# Side-chain swaps in a minibinder against a Burkholderiaceae DUF3331 protein

Target, a DUF3331 domain-containing protein from Burkholderiaceae: MKASKSLPALDPADVHVEILEQSDTLLVVRWVEPGRCHYGEQRWRRRFAQRTGTCALSRQVIHRGDEVFRPAERPAPANAGAMISAAEVLGLSSGK

Starting minibinder, 77 residues: QSNGYIEVIVNGERYRFFVPKGYKDGDDISREDAIDVLEDLYDNVDEKRVEEAKKKVKKYPSVSIKYLKEIIKSLLQ

A model of the two together, with the target as the first chain:
Amino acid sequence: MKASKSLPALDPADVHVEILEQSDTLLVVRWVEPGRCHYGEQRWRRRFAQRTGTCALSRQVIHRGDEVFRPAERPAPANAGAMISAAEVLGLSSGK
Amino acid sequence: QSNGYIEVIVNGERYRFFVPKGYKDGDDISREDAIDVLEDLYDNVDEKRVEEAKKKVKKYPSVSIKYLKEIIKSLLQ
């Protein structure tokens, strides 16, 4: 189908992201990527983005230096490269 | 609940790393918090090099911010 040439949105059925808990410095995230990885309560910590990427929650662009949350576990989880914009998570109420 | 950051400049590029409070270069940071900072480098630095840097920091219960910055700069080249 020609008209739907947009990037397949990583097919929402392929990745499901849920914020279970949040604070200024910590998220608890449920991450379900069928066929690849499944984390029921994954800890994510506040960081500065060290490269350009995409917010796993909103799909908006993240620039290097933006504040984000990232998985904080070792060894590196399968989704170690994922980022969620801190402004969007914390600022949903304070982005007023 | 004050947050801080460490900043280094390498080849004209600014790199900031989140830390739990505002530090000055002469201050000490715990080895645990220093390791957390070093783990941010996996995006830009080979994993083996980051692991070797973590070993250097693990030798001490704390390290100075100045020393940590020198390690980071060396890794980012």

The site on the target was rich in arginine. Its strands supplied Arg45, Arg46, Arg47, Phe48, Gly65, Glu67 and Arg70, and its loops supplied Thr25, Gln50, Arg51, Arg64 and Arg74. The starting binder met this surface mainly through its second strand, including Glu13, Arg14, Arg16, Phe17 and Phe18, and its first helix, which presented Asp36, Glu39, Asp40, Asp43 and Asn44.

All structures and effects described here were derived by computation, and none was measured experimentally. Each trial made one swap in the template, meaning the best design up to that point, and was judged against it.

## The first helix and other binder positions

In trial 1, adding Asp36Glu to the binder was predicted to make binding little different. Asp36, in the first helix, had formed a salt bridge with target Arg45, whereas the longer glutamate only grazed target Arg45 and Arg47. Binder Phe18 gained contact with target Glu67, which may have offset the loss. The starting design remained the template.

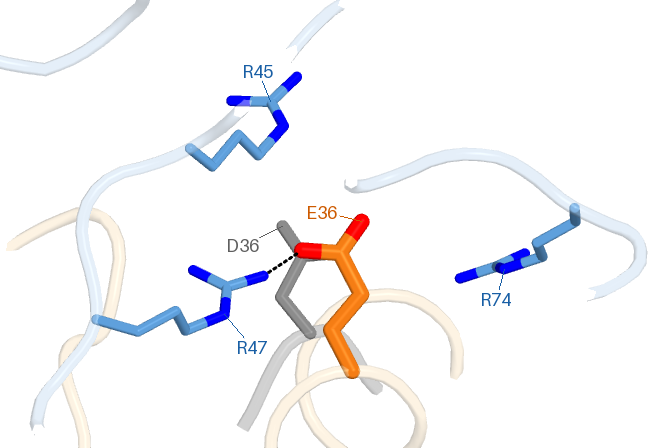
Asp36Glu near target Arg45, Arg47 and Arg74, with the old side chain in gray, the new one in orange and target residues in blue. In every panel, a dashed line is a polar contact in that particular model; some don't hold up in repeat predictions, and the text doesn't count them.

When Asp40His was introduced into the template in trial 2, predicted binding declined. Histidine still lay against target Arg47 but lacked the salt bridge that aspartate had made from this helix position. Binder Asn44 also lost its hydrogen bond to the backbone of target Gln50. A new salt bridge from binder Asp36 to target Arg47 apparently did not compensate, and the swap was discarded.

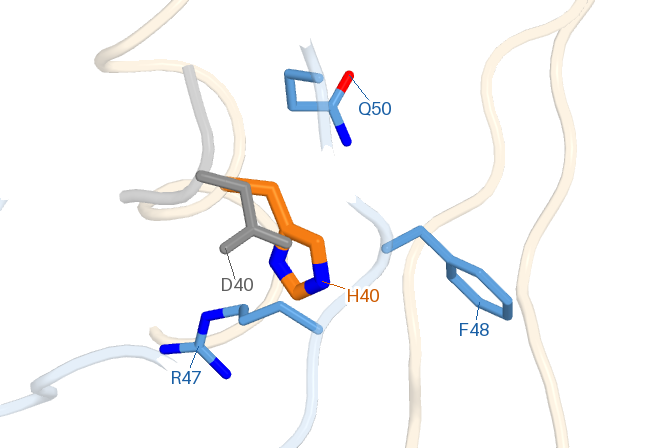
Asp40His with target Arg47, Phe48 and Gln50.

Carrying Asn44Glu, the binder of trial 3 formed a modelled interaction weaker than the template's. Asn44, in the first helix, had hydrogen-bonded to the backbone of target Gln50, while glutamate merely rested against that residue. An amide can donate a hydrogen bond to a backbone carbonyl and a carboxylate cannot, which may explain why extra negative charge failed on so basic a surface. Binder Phe18 gained contact with target Glu67, and binder Asp36 a salt bridge to target Arg47, but Asn44 was kept.

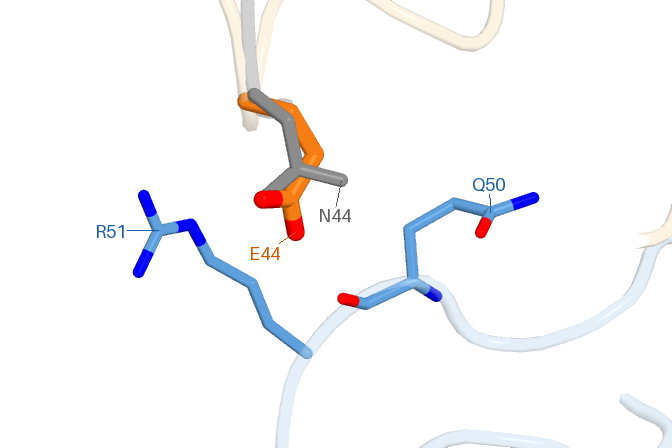
Asn44Glu beside target Gln50 and Arg51.

Once Asp28Tyr was made in trial 4, the binder was expected to grip the target about as tightly as the template did. Position 28 lay in the binder's third strand, where neither the acid nor the aromatic ring made lasting contact with the target. The template was unchanged.

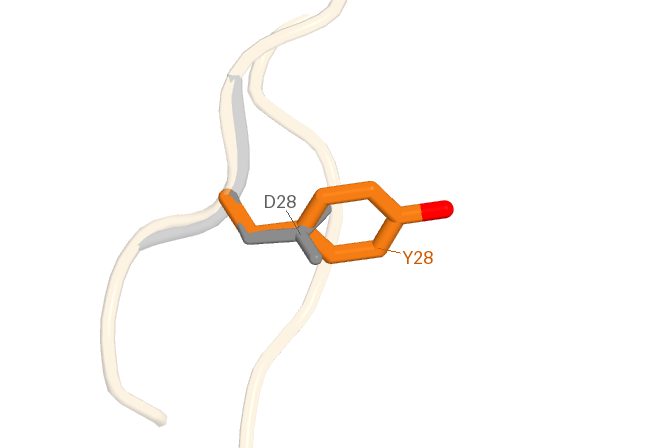
Asp28Tyr, with the old binder overlaid on the new pose and no target residue near enough to draw.

Adding Glu51Asp in trial 5 left predicted binding essentially where it was. The swap shortened a side chain in the binder's second helix while preserving its charge, and neither version engaged the target consistently. It was not carried forward.

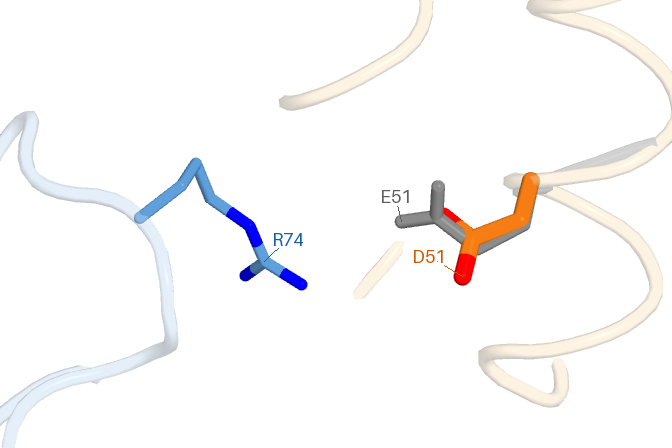
Glu51Asp with target Arg74.

## The second strand, first helix and amino terminus

When Arg16His was introduced in trial 6, computed binding declined. Arg16, in the binder's second strand, had lain against target Phe48, made a backbone hydrogen bond to target Gln50 and hydrogen-bonded to the backbone of target Gly65. The variant could not be placed reliably on the target, so its contacts were unknown. Histidine plausibly lacked the reach to span the same residues, and arginine was retained.

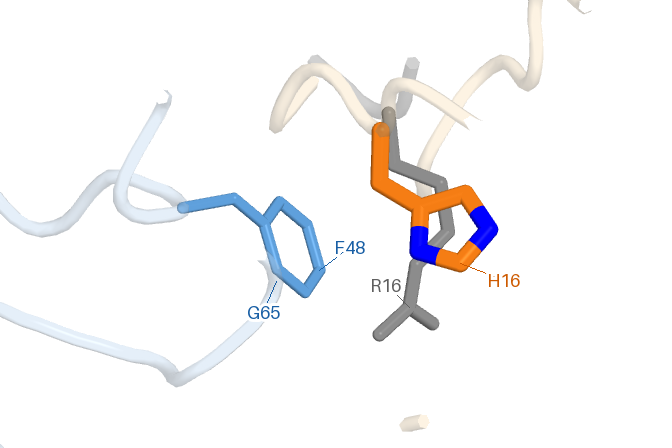
Arg16His with target Phe48 and Gly65.

With Tyr42Lys, the binder of trial 7 formed a predicted interaction that roughly matched the template's. Tyr42, in the first helix, had only brushed target Arg74, and lysine found no steady partner. Binder Glu39 also lost its contact with target Arg74, suggesting that these light contacts contributed little. The swap was set aside.

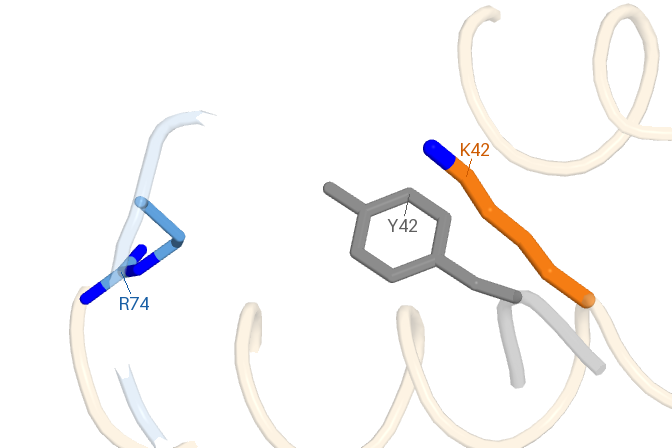
Tyr42Lys near target Arg74.

Once Phe17Gln was made in trial 8, the binder was predicted to hold the target more loosely than the template did. Phe17, in the second strand, had rested against target Gln50, and no dependable arrangement of the complex emerged with glutamine. Exchanging a large hydrophobic ring for a flexible polar group may have removed support for the strand, although no contacts were available to show this. Phe17 stayed.

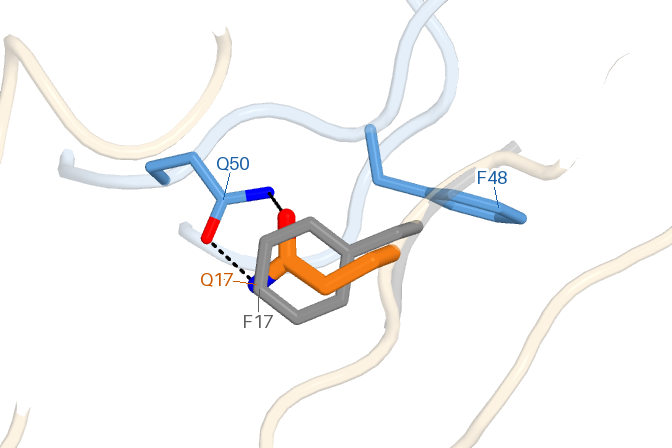
Phe17Gln with target Phe48 and Gln50.

In trial 9, adding Ser2Tyr was expected to make no appreciable difference to binding. Serine, in the binder's amino-terminal loop, had no persistent contact, and the larger tyrosine just reached target Arg46. So glancing a touch probably buried little surface, and the template stood.

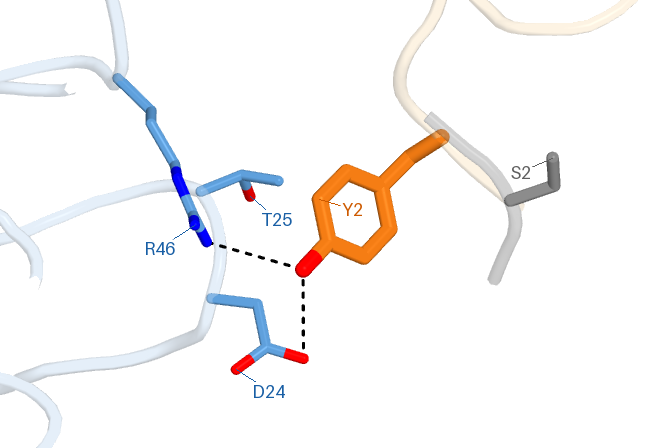
Ser2Tyr with target Asp24, Thr25 and Arg46.

When Phe17Val was introduced in trial 10, modelled binding fell. Valine lost the ring's contact with target Gln50 and only skimmed target Phe48. Backbone hydrogen bonds from binder Arg14 to target Arg64 and from binder Arg16 to target Gln50 disappeared, as did the bond from binder Asn44 to the Gln50 backbone. Together with the glutamine result, this suggested that hydrophobicity alone was insufficient and that the ring's bulk helped position its neighbours. The swap was rejected.

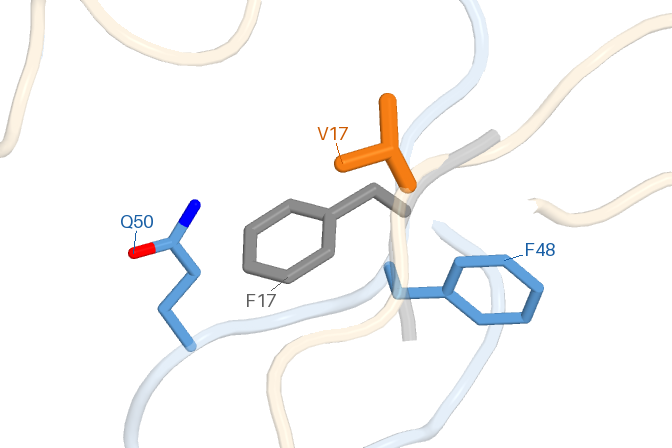
Phe17Val beside target Phe48 and Gln50.

Carrying Phe18Pro, the binder of trial 11 formed a weaker predicted interaction than the template. Phe18, in the second strand, had nestled against target Arg46, Arg47 and Phe48, and proline gave up the contact with Arg46. Proline is short, lacks a backbone amide hydrogen and fits poorly within strands, any of which could have contributed. It was not adopted.

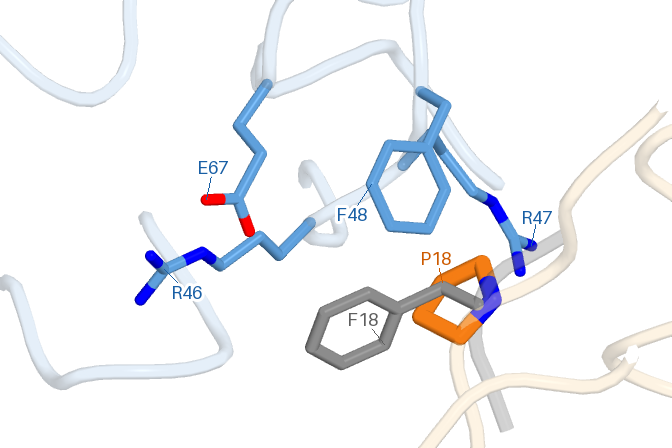
Phe18Pro with target Arg46, Arg47, Phe48 and Glu67.

Once Asp43Tyr was made in trial 12, the computed grip was looser than the template's. From the first helix, Asp43 had touched target Gln50 and Arg51 and formed a salt bridge with target Arg70. Tyrosine instead leaned on target Arg70 and Ala80. Binder Asp40 and Asn44 gained contacts with target Gln50, and binder Phe18 with target Glu67, but these seemingly could not replace the charge pair. Asp43 was kept.

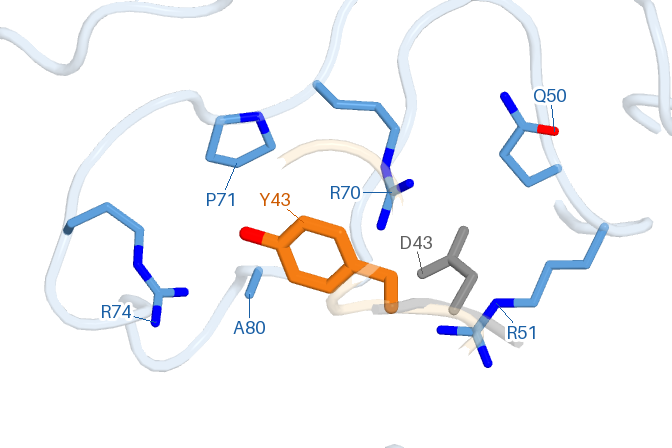
Asp43Tyr among target Gln50, Arg51, Arg70, Pro71, Arg74 and Ala80.

Adding Phe18Ile in trial 13 was predicted to leave binding about the same. Isoleucine met target Arg46, Arg47 and Phe48, as phenylalanine had. This strand position therefore appeared not to need an aromatic ring, provided that a sizeable nonpolar side chain covered the patch. The template was not replaced.

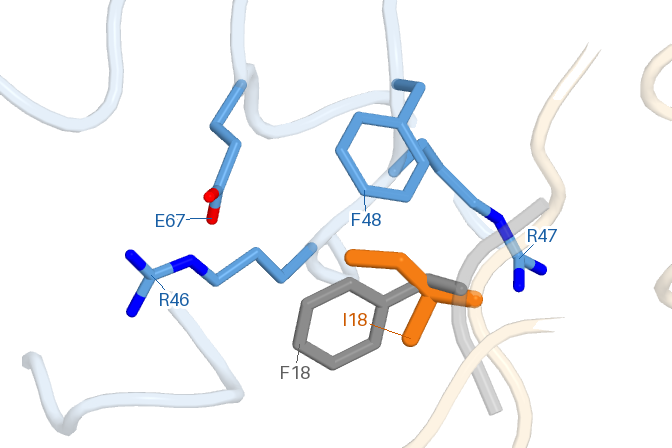
Phe18Ile with target Arg46, Arg47, Phe48 and Glu67.

When Gln1Asn was introduced in trial 14, predicted binding held steady. The binder's first residue had marginal contact with target Asp24 as glutamine, and with target Asp24 and Arg46 as asparagine. Shortening an amide at a probably mobile chain end changed little, and the starting design was still the template.

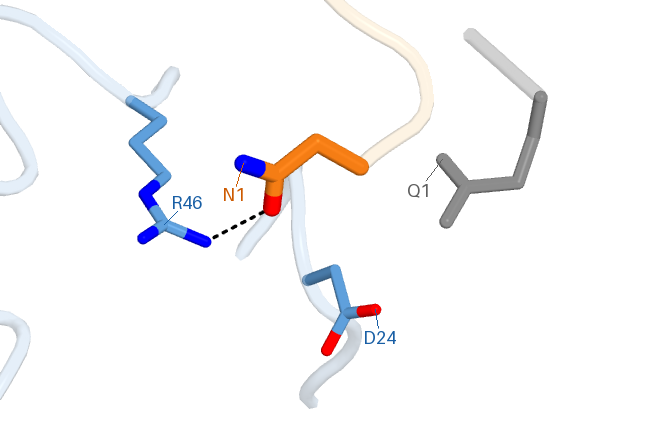
Gln1Asn near target Asp24 and Arg46, with the old binder overlaid on the new pose.

Carrying Phe18Met, the binder of trial 15 formed a predicted interaction far stronger than the template's. Methionine lay against target Arg46, Arg47 and Phe48, as phenylalanine and isoleucine had, so its partners alone did not explain the gain. Elsewhere, binder Asp36 gained a backbone hydrogen bond to target Arg47 and binder Asp40 came against target Gln50, while binder Glu39 lost contact with target Arg74. A flexible, unbranched side chain may have fitted the patch better than a rigid ring or a branched one, letting the helix settle. This variant became the template.

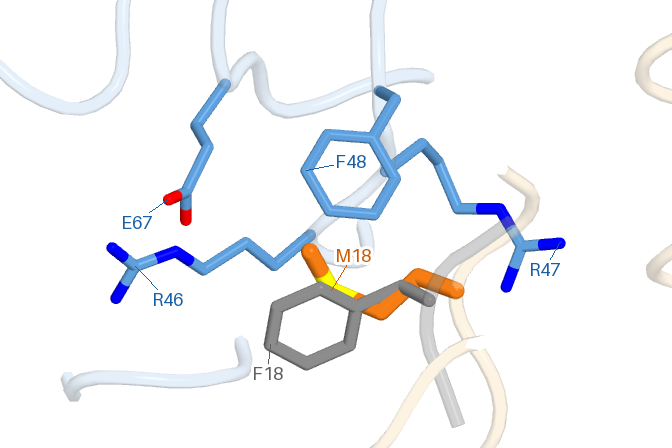
Phe18Met with target Arg46, Arg47, Phe48 and Glu67.

## Helix and strand around target Gln50

Once Asp40Gln was made in trial 16, the binder was expected to grip more loosely than the new template. Glutamine stayed against target Arg47 but lost the salt bridge to it and the contact with target Gln50. Binder Asp36 gained a salt bridge to target Arg47 while losing its backbone hydrogen bond there and its salt bridge to target Arg74. Binder Tyr15 also parted from target Arg64. As with histidine, the result pointed to a need for negative charge at position 40, and aspartate was retained.

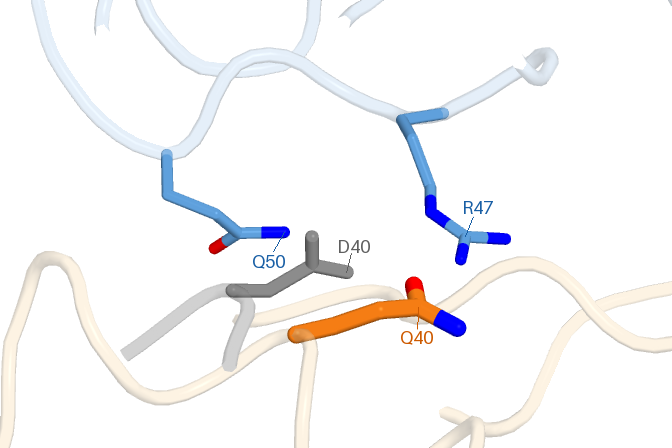
Asp40Gln beside target Arg47 and Gln50.

In trial 17, adding Tyr15Arg was predicted to make binding tighter. Tyr15, in the second strand, had rested against target Arg64. Arginine preserved that contact and added a hydrogen bond to target Gln50, although it brought two positive charges close together. Binder Arg14 lost its backbone hydrogen bond to target Arg64, and binder Asp40 and Asp43 no longer pressed against target Gln50. The new bond may have outweighed these costs, particularly as flat guanidinium groups can stack despite their like charge. The swap joined Met18 in the template.

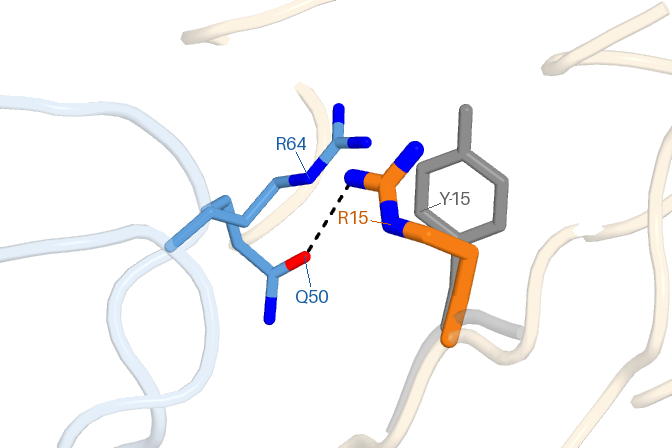
Tyr15Arg with target Gln50 and Arg64.

When Arg15Lys was introduced into that template in trial 18, computed binding declined sharply. Arginine had engaged target Gln50 and Arg64, whereas the position of the lysine variant on the target was too uncertain to assign contacts. Lysine keeps the positive charge but lacks the planar group and its spread of hydrogen-bond donors, so it may have suffered the repulsion without the benefits. The earlier tyrosine had likewise offered a flat face. Arg15 was kept.

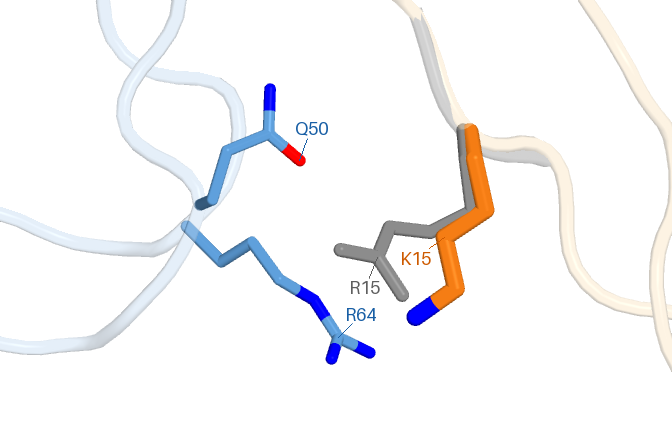
Arg15Lys near target Gln50 and Arg64, with the variant overlaid on the earlier design's pose.

With Asp43Phe, the binder of trial 19 formed a modelled interaction far weaker than the template's. Asp43 had by then formed salt bridges with target Arg51 and Arg70. Phenylalanine touched these residues and target Ala80 and Gly81, but could not pair with their charges. Binder Glu39 gained packing against target Arg74, and binder Asp40 a salt bridge to target Arg70, without rescuing the design. As with tyrosine, added aromatic surface seemed a poor substitute for the acid, and the swap was dropped.

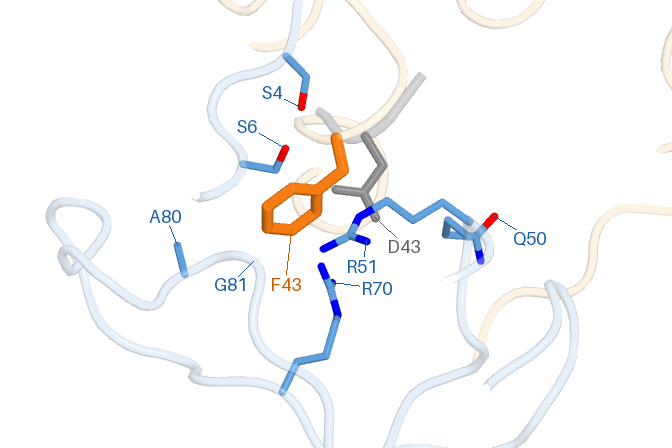
Asp43Phe with target residues including Gln50, Arg51, Arg70, Ala80 and Gly81.

## The whole interface

The best design overall was Tyr15Arg+Phe18Met. It was predicted to bind far better than the starting design, and its interface was modelled with confidence.

Final sequence: QSNGYIEVIVNGERRRFMVPKGYKDGDDISREDAIDVLEDLYDNVDEKRVEEAKKKVKKYPSVSIKYLKEIIKSLLQ

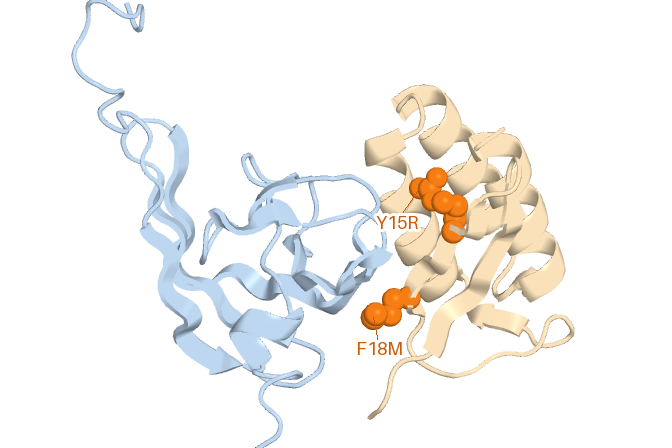
The final complex, with the target in pale blue, the binder in pale orange and the side chains changed by Tyr15Arg+Phe18Met as orange spheres.

The predictions favored a binder that paired an acidic helix with the target's arginines. Binder Asp40 formed a salt bridge with target Arg47, and binder Asp43 with target Arg51 and Arg70, and every replacement tried at these positions weakened predicted binding. Binder Asp36, where glutamate was tolerated, paired with target Arg45 and Arg74. Binder Glu39 and the strand residue Glu13 paired with target Arg74 and Arg64, respectively, but were not varied. At binder position 44, an amide able to bond to the backbone of target Gln50 was preferred over another acid.

Along the binder's second strand, the predictions favored particular shapes: arginine at 15 to reach target Gln50 beside Arg64, arginine at 16 against target Phe48, phenylalanine at 17 against target Gln50, and flexible, nonpolar methionine at 18 across target Arg46, Arg47, Phe48 and Glu67. They argued against lysine at 15, histidine at 16, a smaller or polar residue at 17, proline at 18 and loss of the acids at 40 and 43. Swaps at binder positions 1, 2, 28, 42 and 51, which had little or no contact with the target, offered no predicted gain.